# Fitting a nanobody to the Sin1 CRIM domain

How does a binder cover exposed hydrophobic side chains without stranding the charged groups beside them? Burying nonpolar surface is favorable, but taking water from a carboxylate is costly unless a polar partner replaces it. A site built mostly of loops poses this problem on our target, the CRIM domain of Drosophila melanogaster stress-activated map kinase-interacting protein 1 (Sin1).

Target sequence: QSQLTEQLAKSPKQAQNRFIEFARFDGTSQVGMQTKRINVFLNMLPEPDRNYPLKICVVATAKIQEVIGFVCYRTSLQYPDVPLKSLQHYALYMTEDNDDMEDFPPLDNREPCSKFGFSQLTLAER

Starting nanobody (VHH, 121 residues): EVQLVESGGGLVKPGGSLRLSCAASGFTFSGYIMAWFRQAPGKEREFVSAINTEKRRMYVDSVKGRFTISRDNAKNSLYLQMNSLRAEDTAVYYCAAWPRRSKYPGSASYWGQGTLVTVSS

The predicted pose of the binder on its target:
Amino acid sequence: QSQLTEQLAKSPKQAQNRFIEFARFDGTSQVGMQTKRINVFLNMLPEPDRNYPLKICVVATAKIQEVIGFVCYRTSLQYPDVPLKSLQHYALYMTEDNDDMEDFPPLDNREPCSKFGFSQLTLAER
Amino acid sequence: EVQLVESGGGLVKPGGSLRLSCAASGFTFSGYIMAWFRQAPGKEREFVSAINTEKRRMYVDSVKGRFTISRDNAKNSLYLQMNSLRAEDTAVYYCAAWPRRSKYPGSASYWGQGTLVTVSS
């Protein structure tokens, strides 16, 4: 099937992904752990893609820095042609939409994501 | 010296209301984003609500429609009106502040000492 063939063709690219270390924060594979579902808008994507959130599930103890890394990992899989910068160039913002990042400061990278009760966040360049 | 002093906490029945106040001094209040955090016994401190310098408001999902944050820049005061209170709202509530255009990751510059809210029959 064409969809299986496309996923097989992407397998070596996943193994060489520079964000692969953050795959361990995927909450969908973690038995007995608290998890958190978040819709993350990707401000660095061109339209129309940046209007559609990436839906993630992460372990609740993941720090915001680790969530950023996991989002970059997932973005690199879904949008392999979009050049991503290194991790420190991005921040997560508590916004109601993709355009309001300057209203509030970004989430603190050192804090666990469980501290923040948002189901929607935006990943954007600092 | 910067001070943030919370007041208005107390014991209230489920479904009841309380209004918290935070009196600020020692900084230009109108230039700071203000927020409320809370910490329930045995739990980590968690974000509740924020209001920026242009009075744009943000709430966590669990309090939307029940809590209202507001500020009075003339009185250097931040408020949290809490309605339809539930047992899970029991916590020490903290006032926090950080500059409008902070380039630091989301760390508050100043914290109050907290005011206890207990929601119990």

All structures and binding effects described here are computed predictions, not measurements. Each candidate is compared with its parent, the best design so far. Numbering is sequential along each chain and follows no antibody scheme. Target residues are always marked as such, and all others belong to the binder, whose three variable loops are CDR1, CDR2 and CDR3.

## Arg56Asn/Arg101Met/Ser107Phe

For this variant, we'd expect weaker binding than the starting design's. In the parent, Arg56 and Arg101 form salt bridges with target Asp103 and Glu102, respectively, and Ser107 hydrogen-bonds to target Asp108. Removing three partners of acidic residues may explain the loss, but the candidate cannot be placed reliably, so its contacts are unknown.

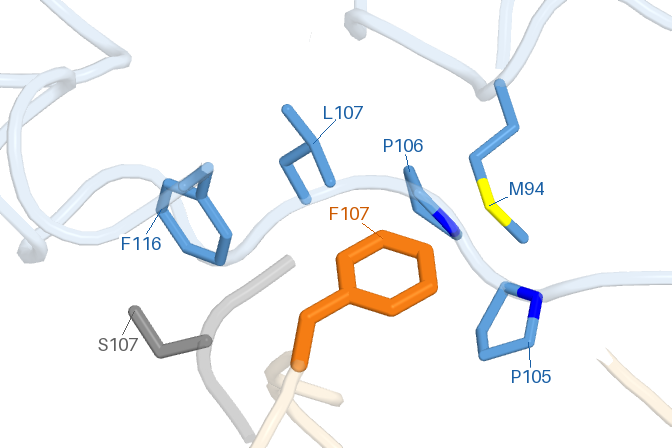
Ser107Phe near target Pro106, Leu107 and Phe116, with the old binder laid onto the new pose (old side chain gray, new orange, target residues blue). Throughout, dashed lines are the polar contacts of just the one model drawn; the text goes by what most predictions agree on, which may be fewer bonds.

## Met58Val

With Met58Val, predicted association is strongly favored over the parent's. In CDR2, methionine lies against target Met94, Thr95, Glu96, Phe104 and Phe118. Valine keeps only the three hydrophobic partners, while Trp98 loses its contact with target Pro105. A β-branched side chain plausibly fits this patch with less flexibility to surrender than methionine. This candidate becomes the parent.

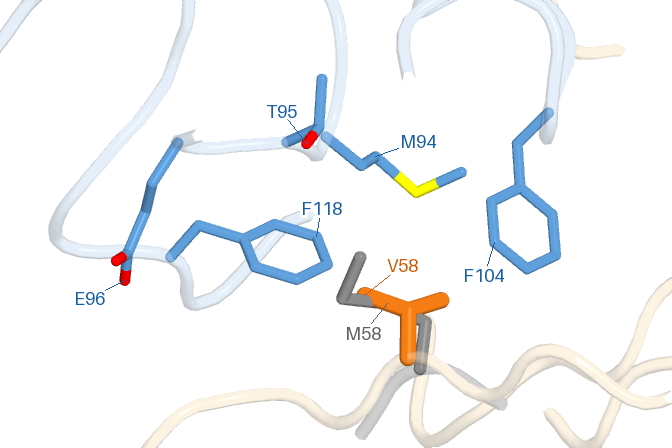
Met58Val among target Met94, Thr95, Glu96, Phe104 and Phe118.

## Ser107His

If the binder undergoes Ser107His, its complex is predicted to form about as readily. In this parent, the CDR3 serine hydrogen-bonds to target Asp108 and Arg110. Histidine does the same, and its added packing against target Arg110 brings no evident benefit. Serine stays.

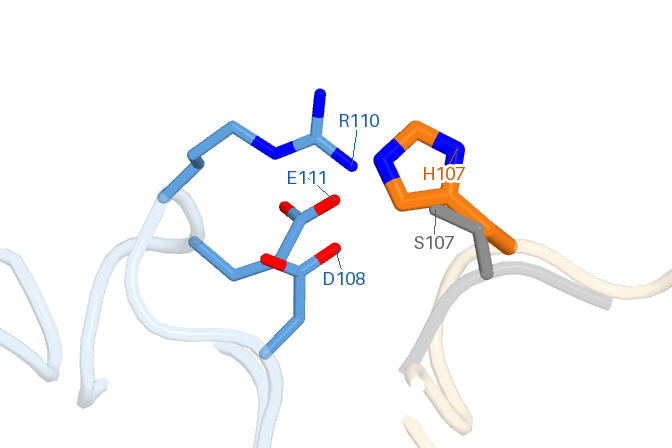
Ser107His beside target Asp108, Arg110 and Glu111.

## Ile51Met/Val58Trp/Pro105Ser/Ser107Gln

These substitutions badly hurt predicted binding. They alter the valine on the hydrophobic patch, the proline resting on target Pro106 and Asp108, and the hydrogen-bonding serine. Tryptophan may be too bulky at position 58, but with four changes and no dependable model of the complex, that remains a guess.

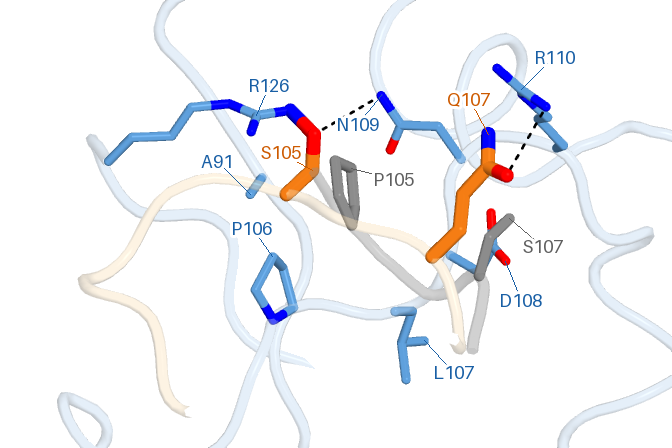
Pro105Ser/Ser107Gln near target Pro106, Asp108 and Arg110, with the old binder laid onto the new pose.

## Ala50Tyr/Ile51Trp/Tyr59Ile

Prediction places this candidate far below the parent. Ala50 sits directly against target Phe104, whereas Ile51 and Tyr59 only graze the target. Two new aromatic rings could crowd that phenylalanine, although no trustworthy bound arrangement emerges to show it.

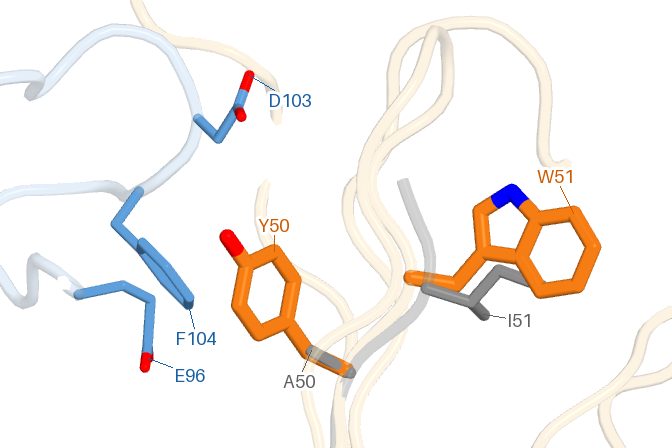
Ala50Tyr/Ile51Trp near target Glu96, Asp103 and Phe104, with the old binder laid onto the new pose.

## Tyr104Asn/Pro105Ile/Gly106Asn

For this CDR3 variant, we'd expect stronger binding than the parent's. Asn104 rests on target Asp108, where tyrosine has no steady partner, and Asn106 hydrogen-bonds to target Asp108 and Glu111, where glycine hardly makes contact. Position 105 trades packing against target Pro106 and Asp108 for target Met94, Pro105 and Phe116, and gains a backbone hydrogen bond with target Pro106. Replacing proline frees a backbone NH, which may permit that bond.

The binder also shifts: framework Glu44 gains a salt bridge with target Lys115, while Phe37 and Phe47 lose their contacts with that lysine. No single substitution can take the credit, and all three are carried forward.

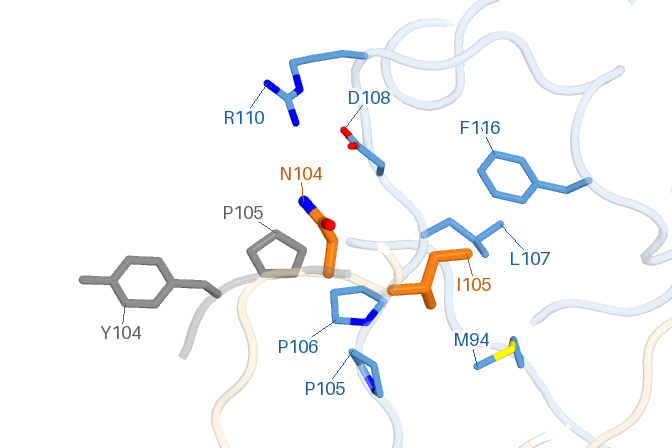
Pro105Ile/Tyr104Asn near target Met94, Pro105, Pro106, Asp108 and Phe116, with the old binder laid onto the new pose.

## Arg56Lys

For the binder carrying Arg56Lys, modelled association is on par with the parent's. Arginine now only brushes target Phe104, while lysine packs against target Glu102 and Phe104. The charge is conserved, and Ile105 loses contact with target Pro105, perhaps offsetting any gain. The parent is kept.

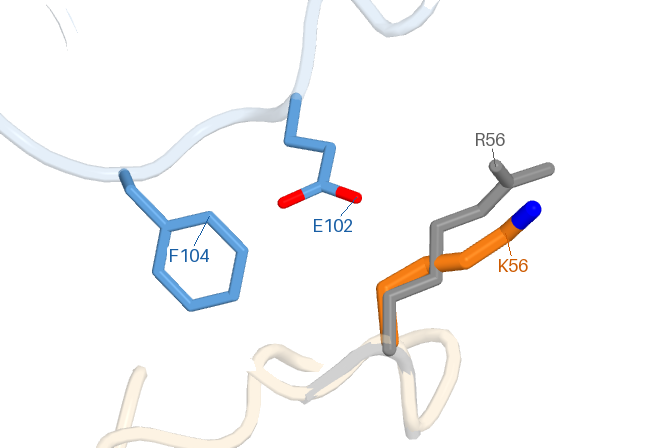
Arg56Lys beside target Glu102 and Phe104.

## Ile51Met/Asn52Tyr/Val58Tyr/Lys103Val

With these substitutions, the complex is expected to form far less readily. Asn52 packs against target Phe104, but the larger tyrosine only skims it. Tyr58 retains target Met94 and Phe104 and extends to target Glu96, while positions 51 and 103 stay marginal. Trp98 and Ile105 both lose target Pro105, so bulk in CDR2 may disturb the seating of CDR3.

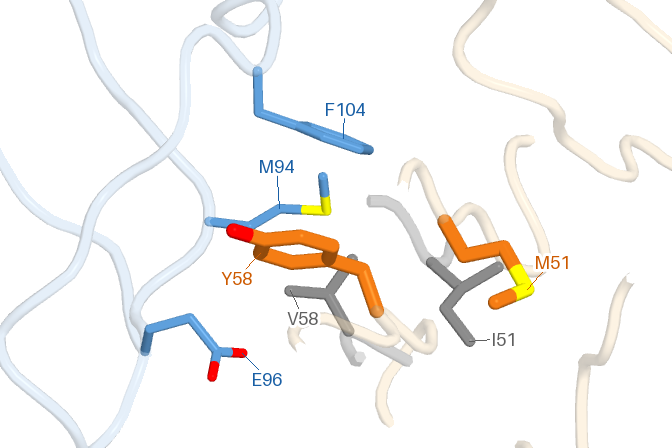
Val58Tyr/Ile51Met near target Met94, Glu96 and Phe104.

## Ile33His/Ala50Leu/Asn104Met/Asn106Lys

This combination sharply reduces computed binding. Lys106 gives up asparagine's hydrogen bonds to target Asp108 and Glu111 and brings a positive charge near target Lys115, whose salt bridge with Glu44 disappears. In CDR1, position 33 leaves target Asp103 and Phe104 for target Pro105. Leu50 and Met104 keep their predecessors' partners. Repulsion and lost contacts could both contribute.

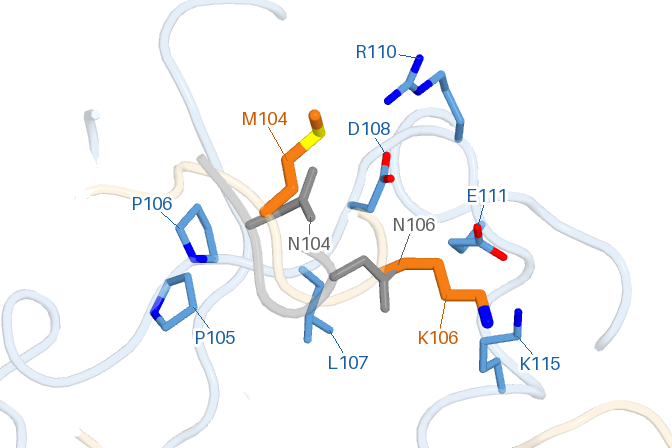
Asn106Lys/Asn104Met near target Asp108, Glu111 and Lys115.

## Val58Ile

Modelling places Val58Ile level with the parent. Isoleucine keeps target Met94 and Phe104 and adds target Thr95 and Glu96. Methionine also reaches those two, so touching them is unlikely to be its whole drawback. The β-branched, nonpolar shape shared by valine and isoleucine seems more important. Valine stays.

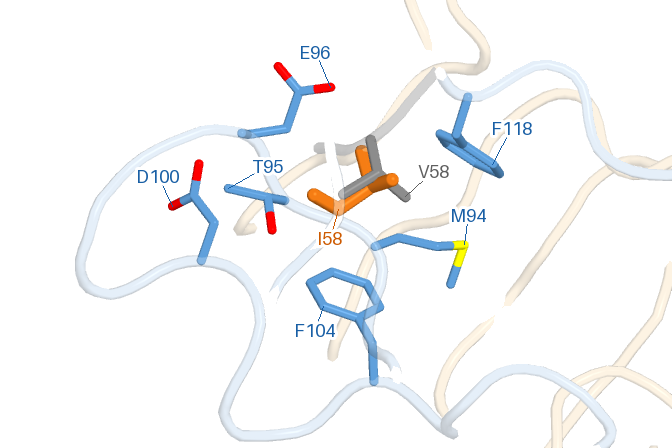
Val58Ile among target Met94, Thr95, Glu96 and Phe104.

## Val58His

For Val58His, we'd expect slightly weaker binding. Histidine retains target Met94 and Phe104 and hydrogen-bonds to target Glu96, which also gains a salt bridge with Arg56. These additions may not quite repay the cost of drawing a polar ring out of water onto a hydrophobic surface.

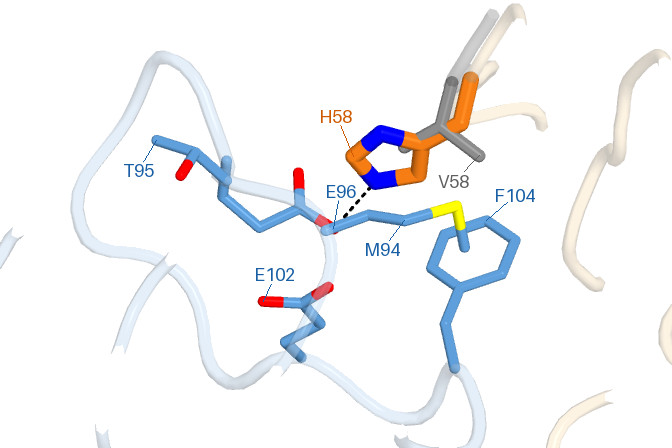
Val58His beside target Met94, Glu96 and Phe104.

## Arg56Lys/Arg57Thr/Arg101Asp

This candidate's predicted association matches the parent's. Lys56 forms salt bridges with target Asp97 and Asp103, Thr57 remains peripheral, and position 101 has no steady contact before or after. Asn106 loses its hydrogen bond to target Glu111, so gains and losses may cancel. The parent is unchanged.

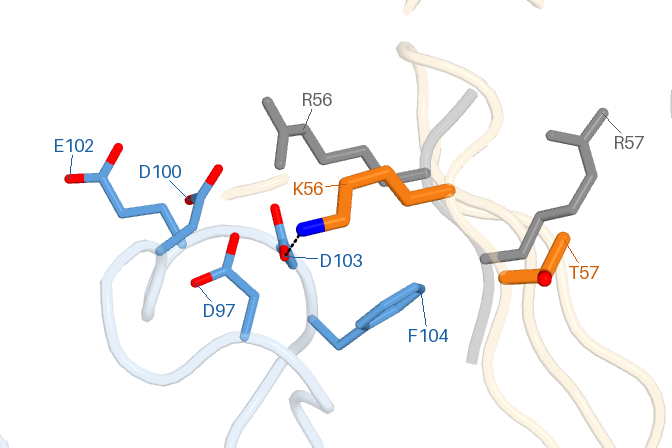
Arg56Lys/Arg57Thr near target Asp97, Asp103 and Phe104.

## Arg56Lys/Ser102Ala/Lys103Pro

After these substitutions, the complex is predicted to form as readily as before. Lys56 lies against target Glu102 and Phe104, Ala102 turns a glancing contact with target Pro105 into packing, and Pro103 stays at the margin. These modest additions apparently count for little, and none is adopted here.

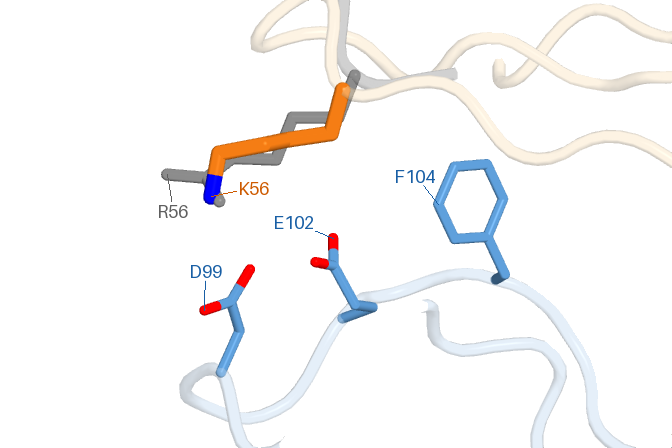
Arg56Lys near target Asp99, Glu102 and Phe104.

## Arg56Glu/Val58Asn/Tyr59Phe/Ser102Trp

Together these changes greatly impair predicted binding. Glu56 puts a negative charge near target Asp103, and Asn58 sets a polar amide against target Met94 and Phe104. Both make hydrogen bonds, to target Asn98 and the target Met94 backbone respectively, but repulsion and desolvation probably outweigh them. Positions 59 and 102 scarcely engage the target in either design.

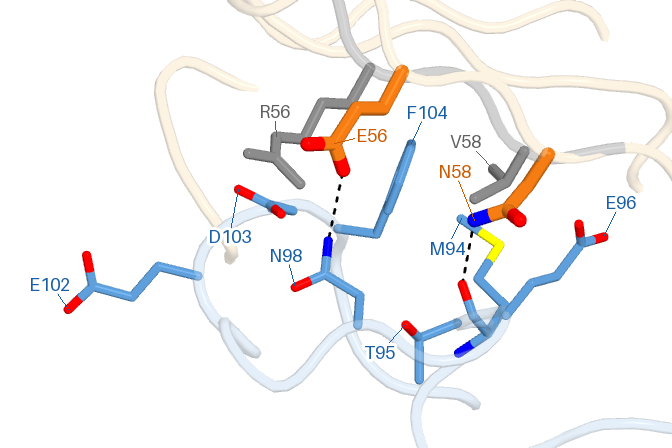
Val58Asn/Arg56Glu near target Met94, Asn98, Asp103 and Phe104.

## Asn52Val/Ser102Ile/Asn104Thr

The calculation puts this candidate far below the parent. It replaces the asparagines that rest on target Phe104 and Asp108, along with a peripheral serine. Because its placement on the target is uncertain, contacts cannot explain the result.

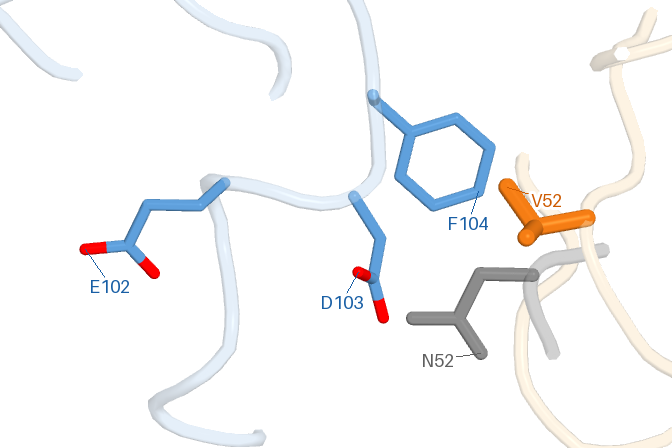
Asn52Val near target Glu102, Asp103 and Phe104.

## Val58Ile/Trp98Ile/Arg100Ala/Lys103Glu

For this variant, we'd expect binding on par with the parent's. Ile58 preserves the contacts with target Met94 and Phe104, and positions 100 and 103 make little contact either way. Ile98 loses tryptophan's packing against target Pro105, but Ile33 picks up that residue, suggesting that the large ring is dispensable. The parent stands.

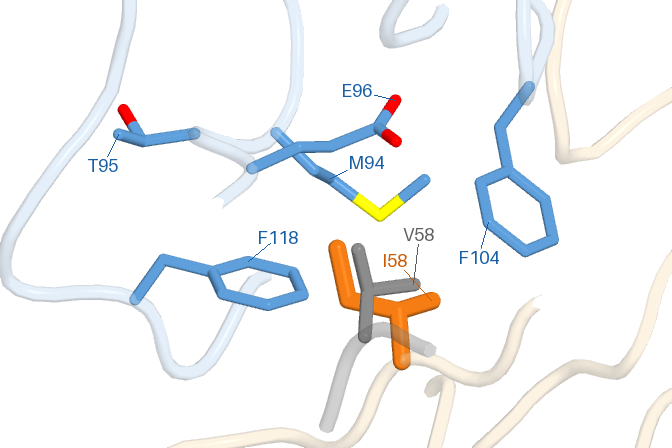
Val58Ile near target Met94, Phe104 and Phe118.

## Arg56Lys/Arg57Thr/Trp98Ile/Lys103Pro

For the binder carrying this set, predicted association is favored over the parent's. Lys56 forms a salt bridge with target Asp103, while Thr57, Ile98 and Pro103 touch the target only lightly. Elsewhere, Asn52 hydrogen-bonds to the backbone of target Asp103, Val58 regains target Phe118, and Ile33 takes over from Trp98 against target Pro105. Asn106 loses both its hydrogen bonds.

Each substitution has already appeared in a candidate that ties with the parent, so the benefit may come from the combination subtly reseating the loops. This candidate becomes the parent.

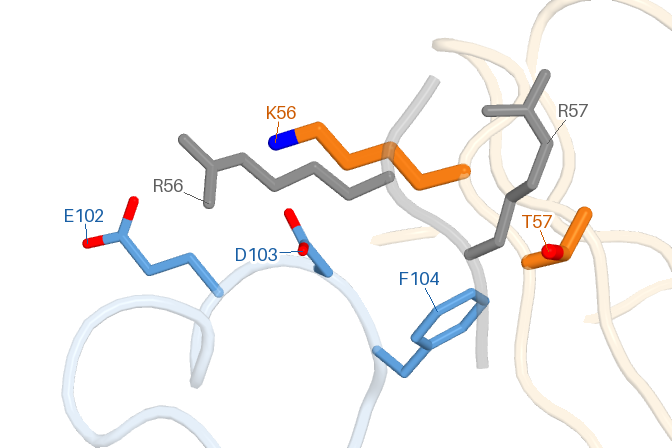
Arg56Lys/Arg57Thr beside target Glu102, Asp103 and Phe104.

## Ile51Met/Asn52Ile/Pro99Tyr/Asn106Met

If the binder takes these substitutions, its complex is expected to form much less readily. Ile52 cannot make asparagine's hydrogen bond to the target Asp103 backbone, position 106 no longer packs against target Asp108 and Phe116, and Ala50 loses target Phe104. Positions 51 and 99 remain at or beyond the fringe. Lys56 gains salt bridges, but these apparently cannot replace a close fit.

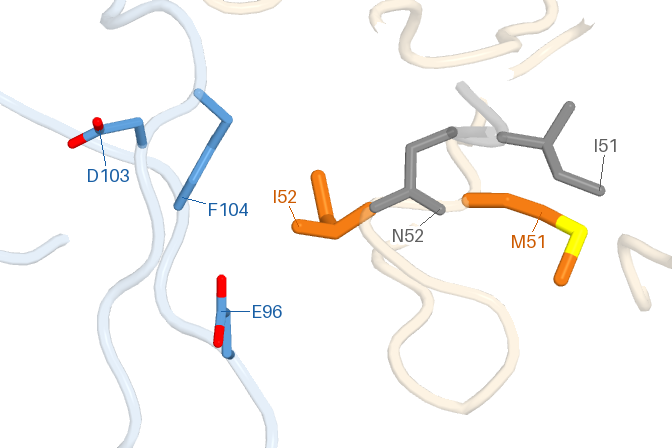
Asn52Ile/Ile51Met near target Glu96, Asp103 and Phe104.

## Ala50Met/Asn52Arg/Pro103Trp/Ser107Glu

This set severely weakens modelled binding. Yet Met50 extends to target Met94 and Pro105, Trp103 reaches target Arg126, and Arg52 and Glu107 form salt bridges with target Asp103 and Arg110, respectively. Ile33 and Glu44 lose some packing, but the contacts do not readily explain so large a drop.

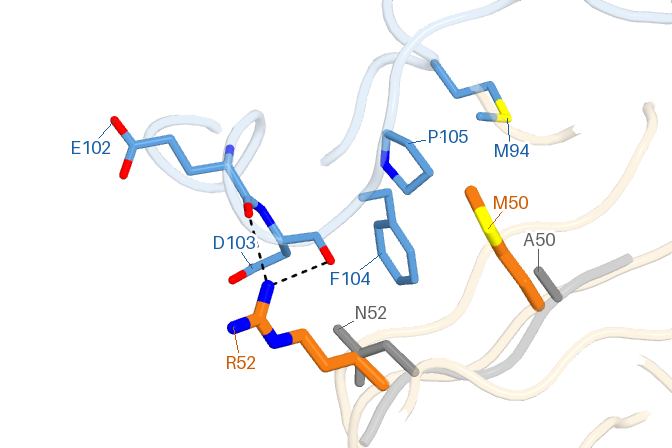
Asn52Arg/Ala50Met near target Met94, Asp103, Phe104 and Pro105.

## The resulting design and what the site wants

The best design overall combines Met58Val, Tyr104Asn/Pro105Ile/Gly106Asn and Arg56Lys/Arg57Thr/Trp98Ile/Lys103Pro. It is predicted to bind far better than the start, and its interface is modelled with confidence.

Final sequence: EVQLVESGGGLVKPGGSLRLSCAASGFTFSGYIMAWFRQAPGKEREFVSAINTEKKTVYVDSVKGRFTISRDNAKNSLYLQMNSLRAEDTAVYYCAAIPRRSPNINSASYWGQGTLVTVSS

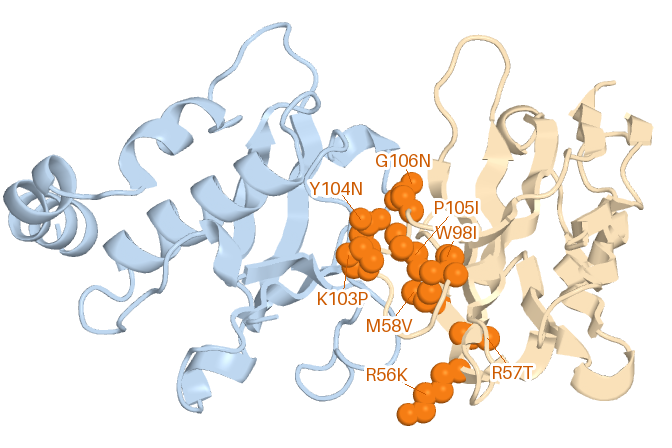
The final complex, with the target pale blue, the binder pale orange and side chains that differ from the start as orange spheres.

The predictions favor compact nonpolar side chains over target Met94, Phe104 and Phe118. Position 58 gives the clearest evidence because it is varied alone: valine and isoleucine do equally well, histidine slightly worse and methionine far worse. Ile33, Phe47, Ala50 and Val60 complete this surface. From CDR3, Ile105 adds packing against target Met94, Pro105 and Leu107 and a backbone hydrogen bond with target Pro106.

Around that core, the favored design supplies polar partners. Asn52 and Lys56 engage target Asp103, and Asn104 and Asn106 lie against target Asp108. Framework Glu44 and Lys64 pair with target Lys115 and Glu96, and Asp61 hydrogen-bonds to target Gly117 and Ser119, though these three positions are never varied.

The predictions disfavor every candidate that enlarges Ala50 or replaces Ile51 or Asn52, as well as those with tryptophan, tyrosine or asparagine at 58, glutamate at 56 or lysine at 106. These warnings all come from combined substitutions, so individual blame is uncertain. Overall, the predictions favor a snug hydrophobic fit with a compatible polar rim over larger side chains that merely add contacts.